# Mutations in an antibody Fv modelled against a MoaD/ThiS family protein

Target, a bacterial MoaD/ThiS family protein: MNVKIYAAGFCSFEHIDEDGFMSLPEGASLNDVYRKLRVPYPLRKILFAAVNYKHVRLNTKLKDGDVVSLLSPRAGG

Starting Fv: VH: EVQLVQSGAEVKKPGESLKISCQAFGYTFTDYDIEWIRQMPGQGLEWIGLIIPENSIANYNENFKGQATLSADKSSSTAYLQWSSLKASDTAMYFCARFGGGFSGSPYLDYWGQGTMVTVSS VL: DVVMTQTPLSLPVTPGEPASISCTSGQSVLRAGGTSLLHWYLQKPGQSPKLLIYKASNLESGVPDRFSGSGSGTDFTLKISRVEAEDVGVYFCSQAIRYPITFGQGTKLEIK

A model of the two together, with the target as the first chain:
């Protein structure tokens, strides 16, 4: 399956193509995205990623065409 | 016109602290990351870290954790590098540079500040 | 860390002659879809570095077409077809595929 990734400057771009897509096996979770992006371990505990503009937990399962953003969370927001 | 303007040169003694500013002009400050790079005299370029202005998250080179602190002020479009307990070996030119992250799709350093020379001598 | 190695480190050139600089990465800088995140910067004397070539082969706006970049994966080359006096400075390759961002040692191009 393919998901659209909006990565932050602390991420590896190795697994994101020029159109912003990452290929994942079926049943993959947000945790698997963090591993492929090489998100620094200390940041994994404090980042709240958004999937389809909703903040979700790391074990949330992804579907083909989901949009993942790592530009969260903001204080108070 | 995109421009990054850094604070002026500084002369410091060992053990003192440093705060350098980098003010952005000509673009939406929160659309890009600010990267910090240093160049010791006669040597190459070394990445210090980055700051994400939108959410104030920073990522550091392991060699500089505990010494460097990066921050940004969205209201003034300014990024800051703070350095604690300077050593003579921290004598270098310090640069800020813009990096495309998030939605920009430009994963390279397209605009650089003019540099801030920091001299640390006893 | 991705180690970037440049050769030569010193490059004296007669004006009008070609120049070539090699950059080798210790690990692939190729992203999904086939683009290499390898960039070239030029630091002219007394100036900050400036982007010259991005994604291995794309010239930044305002860069003369006598400059070209090539390569993929781990092996990259910057070429100047005819060196001019304004081309003097230090050329750095850099990868941005993963952290930390790393630079080659630099190649100092001089007119002899």
């Amino acid at each position: 399956m393919n998901v659209k990734i909006y990565a932050a400057g602390f991420c590896s771009f190795e697994h994101i193509d020029e159109d912003g897509f990452m290929s994942l096996p079926e049943g993959a979770s947000l945790n698997d995205v963090y591993r492929k992006l090489r998100v620094p371990y200390p940041l994994r505990k404090i980042l709240f990623a958004a999937v389809n503009y909703k903040h979700v937990r790391l074990n949330t399962k992804l579907k083909d065409g989901d949009v993942v953003s790592l530009l969260s969370p903001r204080a108070g927001g | 016109e995109v421009q990054l303007v850094q604070s002026g040169a500084e002369v410091k003694k060992p053990g003192e602290s440093l705060k350098i500013s980098c003010q952005a002009f000509g673009y939406t400050f929160t659309d890009y990351d600010i990267e910090w790079i240093r160049q010791m005299p006669g040597q190459g370029l070394e990445w210090i870290g980055l700051i994400i202005p939108e959410n104030s998250i920073a990522n550091y080179n392991e060699n500089f954790k505990g010494q460097a602190t990066l921050s940004a002020d969205k209201s003034s479009s300014t990024a800051y590098l703070q350095w604690s307990s300077l050593k003579a070996s921290d004598t270098a030119m310090y640069f800020c540079a813009r990096f495309g992250g998030g939605f920009s799709g430009s994963p390279y350093l397209d605009y650089w500040g003019q540099g801030t020379m920091v001299t640390v001598s006893s | 860390d991705v180690v970037m190695t440049q050769t030569p480190l010193s490059l004296p050139v007669t004006p009008g002659e070609p120049a070539s600089i090699s950059c080798t990465s210790g690990q692939s800088v190729l992203r999904a879809g086939g683009t290499s995140l390898l960039h070239w910067y030029l630091q002219k004397p007394g100036q900050s570095p400036k982007l010259l070539i991005y994604k291995a082969s794309n010239l930044e706006s305002g860069v003369p077409d006598r400059f070209s970049g090539s390569g993929s994966g781990t092996d990259f080359t910057l070429k100047i077809s005819r060196v001019e006096a304004e081309d003097v400075g230090v050329y750095f390759c850099s990868q941005a595929i993963r952290y930390p961002i790393t630079f080659g040692q630099g190649t100092k191009l001089e007119i002899k």

Residues are numbered sequentially along each chain. HC and LC mark the antibody's heavy and light chains, and residues without a prefix belong to the target. All structures and effects came from computed models and interface scores, not from experiments.

The site consisted mostly of loops. In the starting model, Gly9 and Phe10 lay against CDR-H2 and CDR-L3, while Phe13 touched CDR-H3 and CDR-L1. CDR-L1 also followed the acidic stretch from Glu14 to Glu18, and HC Phe103 rested on Tyr6 and Leu71. Each candidate was compared with the parent sequence, the best design up to that point.

## LC A96Q

LC A96Q was predicted to be harmless. Alanine at this CDR-L3 position only grazed Phe13, and glutamine did no more. The salt bridge from HC Glu54 to Arg74 disappeared without evident cost. The starting sequence remained the parent.

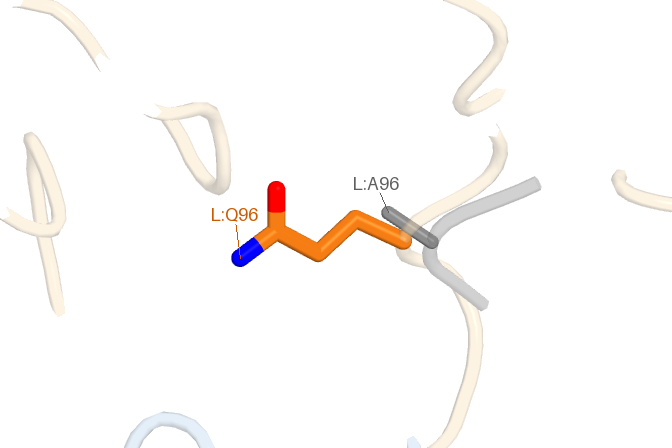
LC A96Q, with the old side chain gray and the new one orange; target residues, blue in the close-ups, are too distant to appear here. Here and below, any dashes link polar atoms that lie close in one sampled model; some don't hold up in repeat predictions, and the text doesn't count them.

## HC L50N and LC L37I

With HC L50N and LC L37I, the modelled interface was about as good as before. In CDR-H2, HC Asn50 replaced leucine's packing on Gly9 with a hydrogen bond to its backbone. In CDR-L1, LC Ile37 lost contact with Phe13, which LC Arg31 now touched. These exchanges may have balanced, and neither mutation was kept.

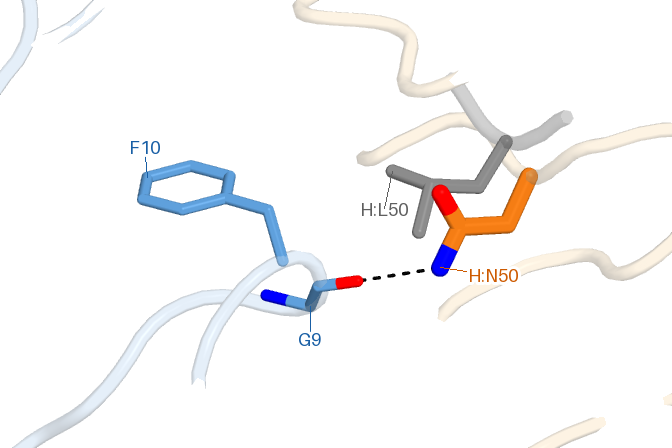
HC L50N beside target Gly9 and Phe10.

## HC G102L and LC A32Y

The candidate with HC G102L and LC A32Y was far inferior by the score and was discarded. HC Gly102 in CDR-H3 had formed a backbone hydrogen bond with Ala7. LC Ala32 in CDR-L1 had formed another with Glu14 while lying against His15 and Asp17. Added bulk may have disturbed these close approaches, but the complex could not be modelled reliably, and neither mutation could be singled out.

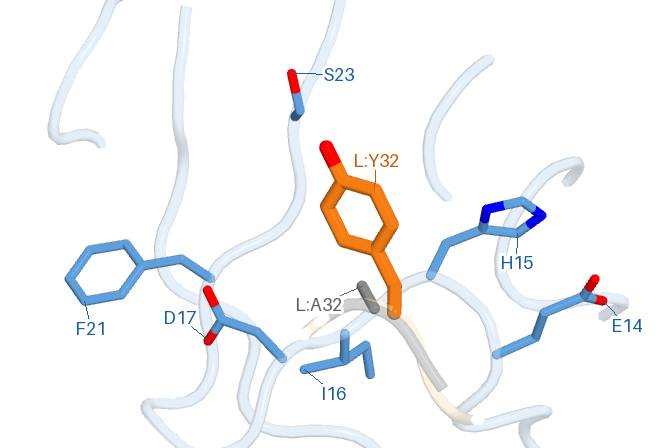
LC A32Y, overlaid on the parent's pose, near target Glu14, His15, Ile16 and Asp17.

## LC R98Y

LC R98Y left the score essentially level and was not adopted. This CDR-L3 arginine had formed a salt bridge with Glu14 but sat near the like charge of Arg38. Tyrosine kept the packing on Ser12 and Arg38 and hydrogen-bonded to Glu14. Losing an attraction and a repulsion together plausibly cancelled out.

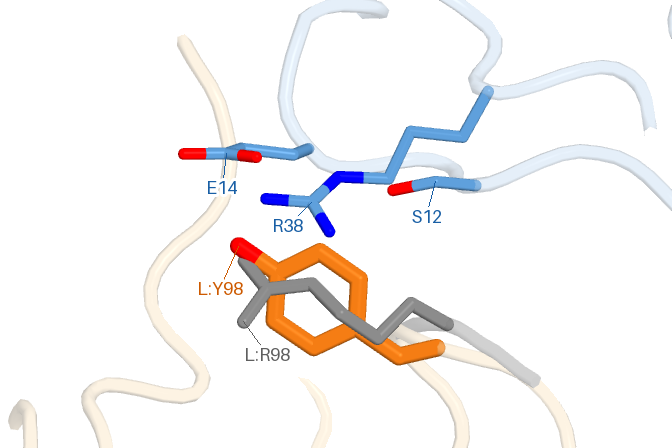
LC R98Y with target Ser12, Glu14 and Arg38.

## HC G102R

HC G102R improved the modelled interface and entered the parent sequence. Glycine's backbone bond to Ala7 gave way to arginine packing against Leu71. No salt bridge was gained, so the benefit may have come from the long side chain covering nonpolar surface. It came despite lost contacts between HC Glu54 and Arg74 and between LC Leu37 and Phe13.

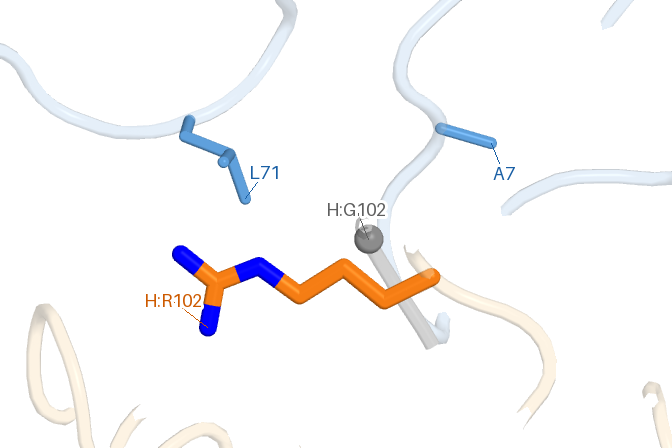
HC G102R with target Ala7 and Leu71.

## LC G33Q

LC G33Q was expected to reduce affinity and was rejected. Glutamine rested against Asp17, which this CDR-L1 glycine had hardly reached. However, neighbouring LC Ala32 lost His15 and Asp17, and HC Ile57 lost Phe10. Although LC Arg31 gained packing, the loop may have fitted better with glycine's flexible backbone.

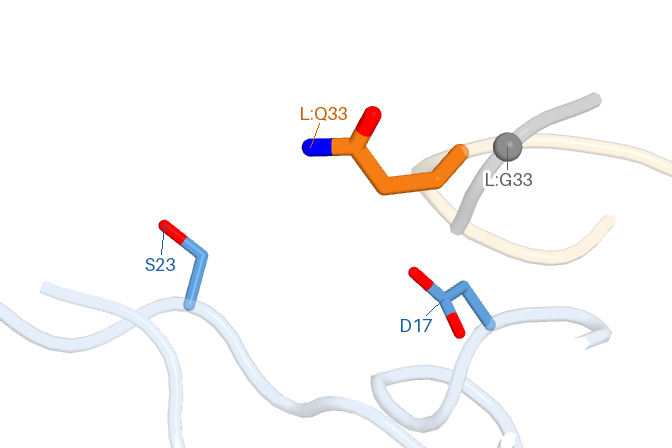
LC G33Q near target Asp17 and Ser23.

## LC Y99V

LC Y99V was superior by the score and was carried forward. The CDR-L3 tyrosine had touched Gly9 and Phe10 and hydrogen-bonded to the Gly9 backbone, whereas valine kept only Phe10. HC Phe99 now reached Gly9, and HC Ile57 traded Phe10 for Leu47. The smaller side chain may have let the heavy chain settle more closely around the target loop.

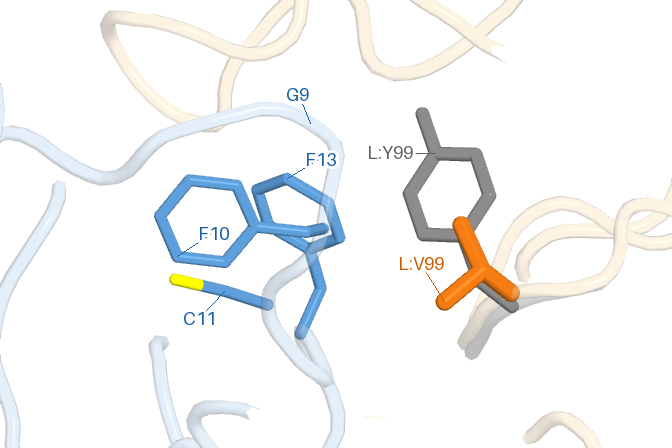
LC Y99V with target Gly9, Phe10, Cys11 and Phe13.

## LC G33Y

The modelled interface deteriorated with LC G33Y, so glycine stayed. Like glutamine, tyrosine leaned on Asp17 while LC Ala32 lost His15. LC Arg31 gained a salt bridge with Glu18 but gave up its hydrogen bond to the Asp17 backbone. The similar result with two different side chains suggested that bulk here unsettled CDR-L1.

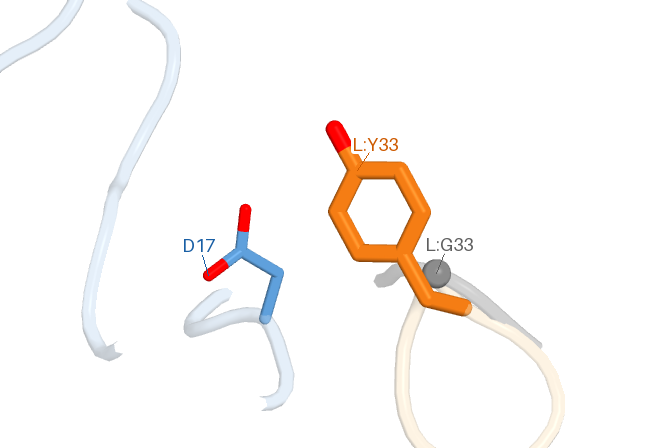
LC G33Y beside target Asp17.

## LC A32K and LC R98F

Together, LC A32K and LC R98F were predicted to be neutral, and the parent sequence was unchanged. LC Lys32 preserved alanine's contacts and added a salt bridge with Asp17, showing that a long, flexible side chain could fit. LC Phe98 lay against Ser12, Glu14 and Arg38, with neither arginine's salt bridge nor its repulsion. Opposing effects of the two mutations could not be excluded.

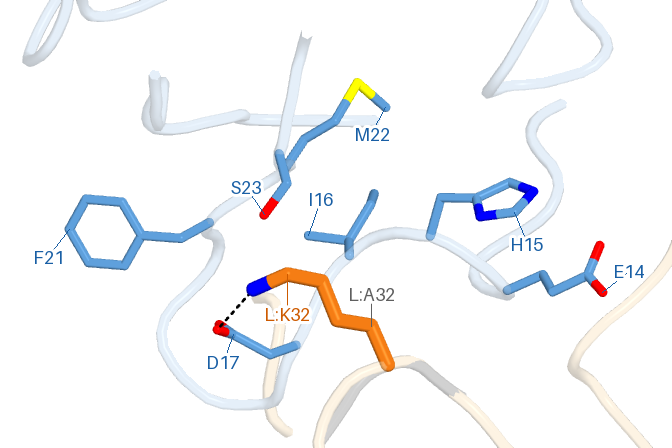
LC A32K near target Glu14, His15, Ile16 and Asp17.

## HC I52T and HC N59V

The CDR-H2 pair HC I52T and HC N59V was expected to enhance affinity, and both joined the parent sequence. Each position retained Phe10, and HC Thr52 also reached Leu71. HC Leu50 gained Phe10, HC Asn55 hydrogen-bonded to the Ser72 backbone, and HC Arg102 shifted from Leu71 to Tyr6, while HC Ile57 lost Ile46 and Leu47. Compact, branched side chains may have fitted better around the Phe10 ring, though their separate contributions were unresolved.

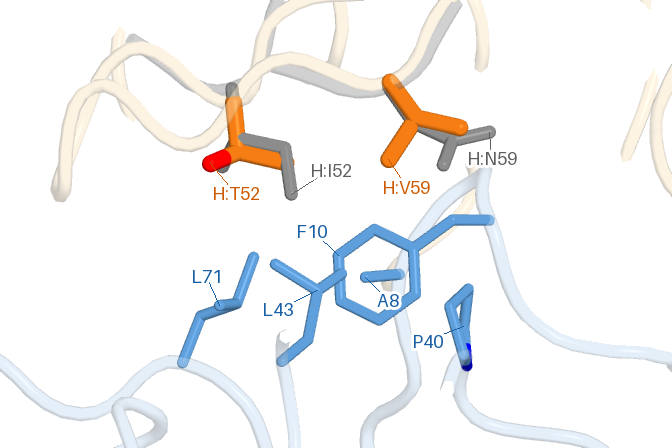
HC I52T and HC N59V with target Ala8, Phe10, Leu43 and Leu71.

## HC E35L and LC I97Q

Combining HC E35L with LC I97Q was predicted to be harmful, and the candidate was dropped. Neither residue at HC position 35, in CDR-H1, touched the target consistently. In CDR-L3, LC Gln97 kept isoleucine's backbone bond with Phe13 and its packing on Glu14. These local contacts did not explain the decline. Farther away, HC Phe99 lost Phe13, HC Thr52 lost Phe10, and the bond to Ser72 disappeared.

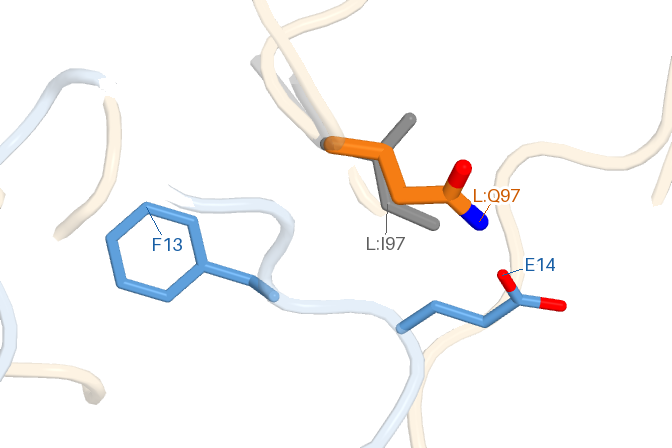
LC I97Q with target Phe13 and Glu14.

## HC T52F and LC I97L

HC T52F with LC I97L was inferior by the score and was not retained. LC Leu97 reproduced isoleucine's contacts. HC Phe52 kept Leu71 but lost Phe10, and HC Asn55 no longer bonded to Ser72. The ring may have been too large for threonine's place, although the light-chain mutation could also have contributed.

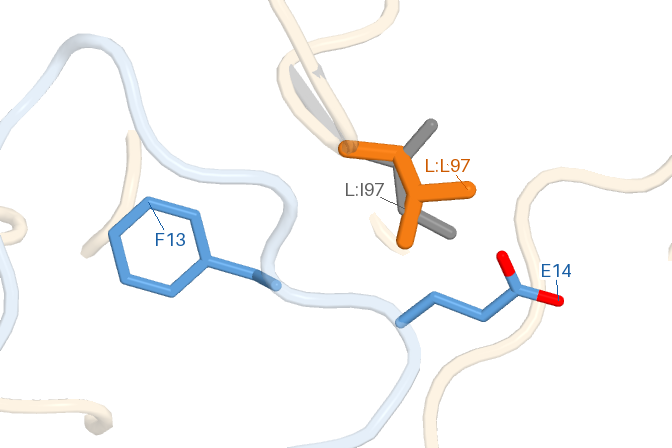
LC I97L with target Phe13 and Glu14.

## HC D33L and HC I57P

With HC D33L and HC I57P, the modelled interface deteriorated sharply, and the parent sequence stood. Leucine could not supply the hydrogen bond that HC Asp33 in CDR-H1 had made to the Gly9 backbone. Proline gave up isoleucine's packing on Phe10 and only brushed Leu43 and Ile46, and it may have distorted CDR-H2. HC Leu50 and HC Thr52 also lost Phe10. Either mutation, or both, could have loosened the hold on this loop.

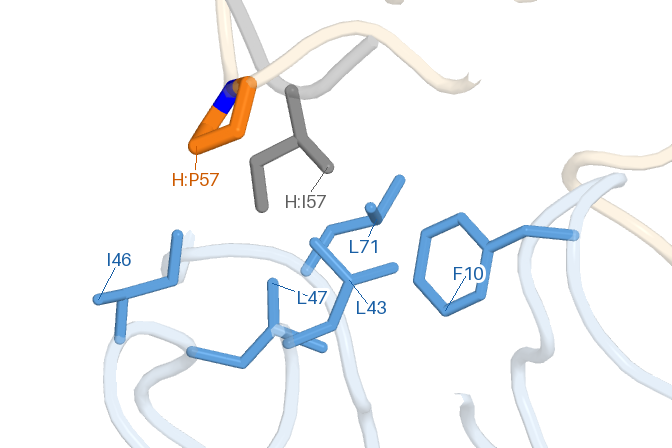
HC I57P with target Phe10, Leu43, Ile46 and Leu47.

## HC G101P and HC R102G

HC G101P with HC R102G was expected to reduce affinity and was set aside. HC Gly101 had skimmed Ala7, Ala8, Gly9 and Phe13, whereas proline grazed only Ala7. Restoring glycine at HC position 102 removed arginine's contact with Tyr6, and HC Thr52 lost both Phe10 and Leu71. The result agreed with arginine's earlier benefit, but proline's rigidity may also have mattered.

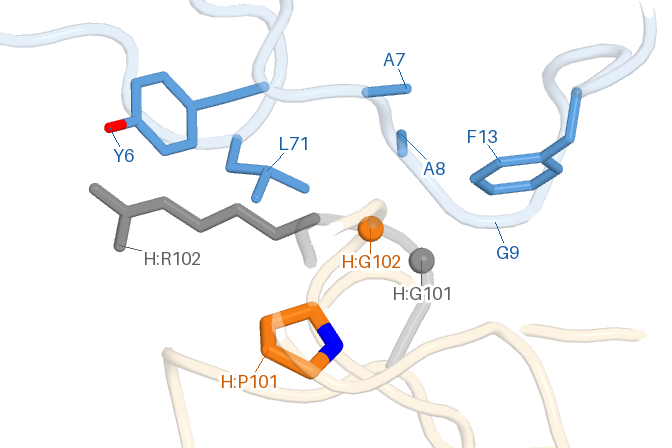
HC G101P and HC R102G near target Tyr6, Ala7, Gly9 and Phe13.

## HC L50A

HC L50A was predicted to be harmful, so leucine remained. It had covered Gly9 and Phe10, neither of which alanine contacted consistently, and HC Thr52 lost Phe10 as well. Since asparagine had been tolerated in an earlier pair, the position seemed to need enough length to reach the loop, even if the side chain was polar.

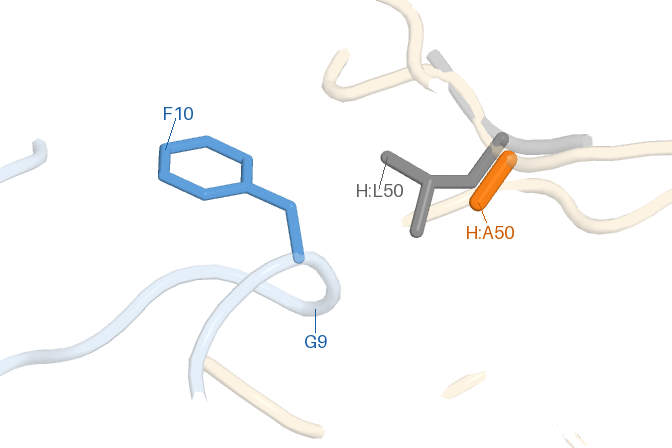
HC L50A beside target Gly9 and Phe10.

## HC F99Q

HC F99Q was far inferior by the score and was rejected. The CDR-H3 phenylalanine had lain against Gly9 and Phe13, while glutamine scarcely reached Gly9 and lost Phe13. Contacts from HC Thr52 to Phe10 and HC Arg102 to Tyr6 also vanished. The broad nonpolar ring probably anchored the loop in a way that a flexible amide could not.

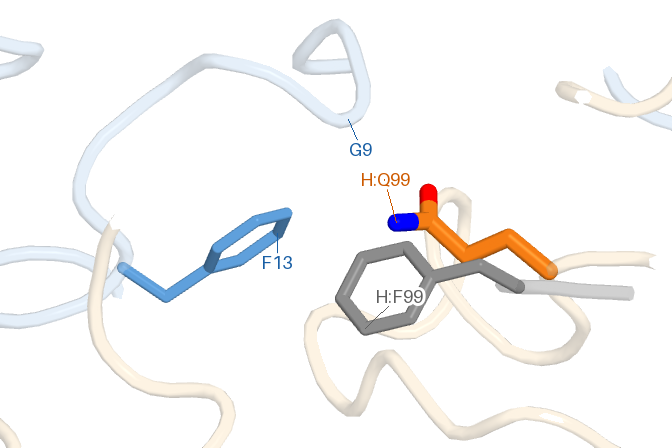
HC F99Q with target Gly9 and Phe13.

## The resulting design

The best design carried HC I52T, HC N59V, HC G102R and LC Y99V. It was far superior to the starting Fv by the score, and its interface was modelled with confidence.

Final Fv: VH: EVQLVQSGAEVKKPGESLKISCQAFGYTFTDYDIEWIRQMPGQGLEWIGLITPENSIAVYNENFKGQATLSADKSSSTAYLQWSSLKASDTAMYFCARFGGRFSGSPYLDYWGQGTMVTVSS VL: DVVMTQTPLSLPVTPGEPASISCTSGQSVLRAGGTSLLHWYLQKPGQSPKLLIYKASNLESGVPDRFSGSGSGTDFTLKISRVEAEDVGVYFCSQAIRVPITFGQGTKLEIK

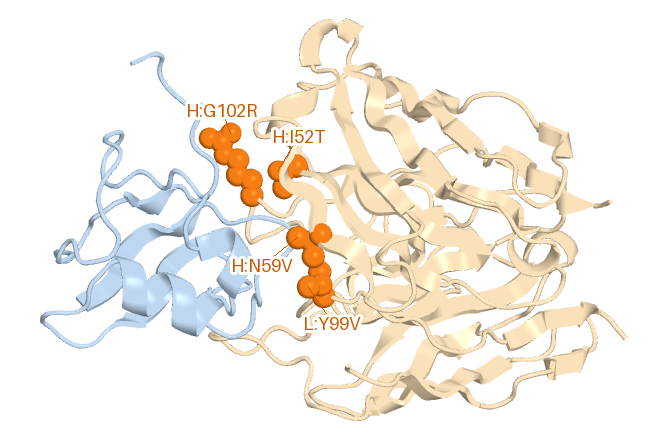
The final complex, with the target pale blue, the Fv pale orange and the side chains that differ from the start as orange spheres.

## What the predictions favored

The predictions favored close, largely nonpolar packing around Gly9, Phe10 and Phe13. The clearest preferences were an aromatic ring at HC position 99 and a side chain longer than alanine at HC position 50. Around Phe10, compact residues did well: LC Val99, and HC Thr52 together with HC Val59. Arginine was preferred to glycine at HC position 102, beside Tyr6 and Leu71. HC Asp33 and HC Ile57 appeared worth preserving, though they were changed only together.

Along the acidic stretch, the best model used hydrogen bonds to the target backbone from LC Arg31 and LC Ala32, with LC Ile97 bonding to adjacent Phe13. Individual salt bridges seemed less decisive, since LC position 98 accepted aromatic residues and the link to Arg74 was dispensable.

The models argued against bulky replacements for LC Gly33 and against stripping the packing from Gly9, Phe10 or Phe13. More tentatively, because each came with a second mutation, they disfavored proline at HC positions 57 and 101 and aromatic rings at HC position 52 and LC position 32.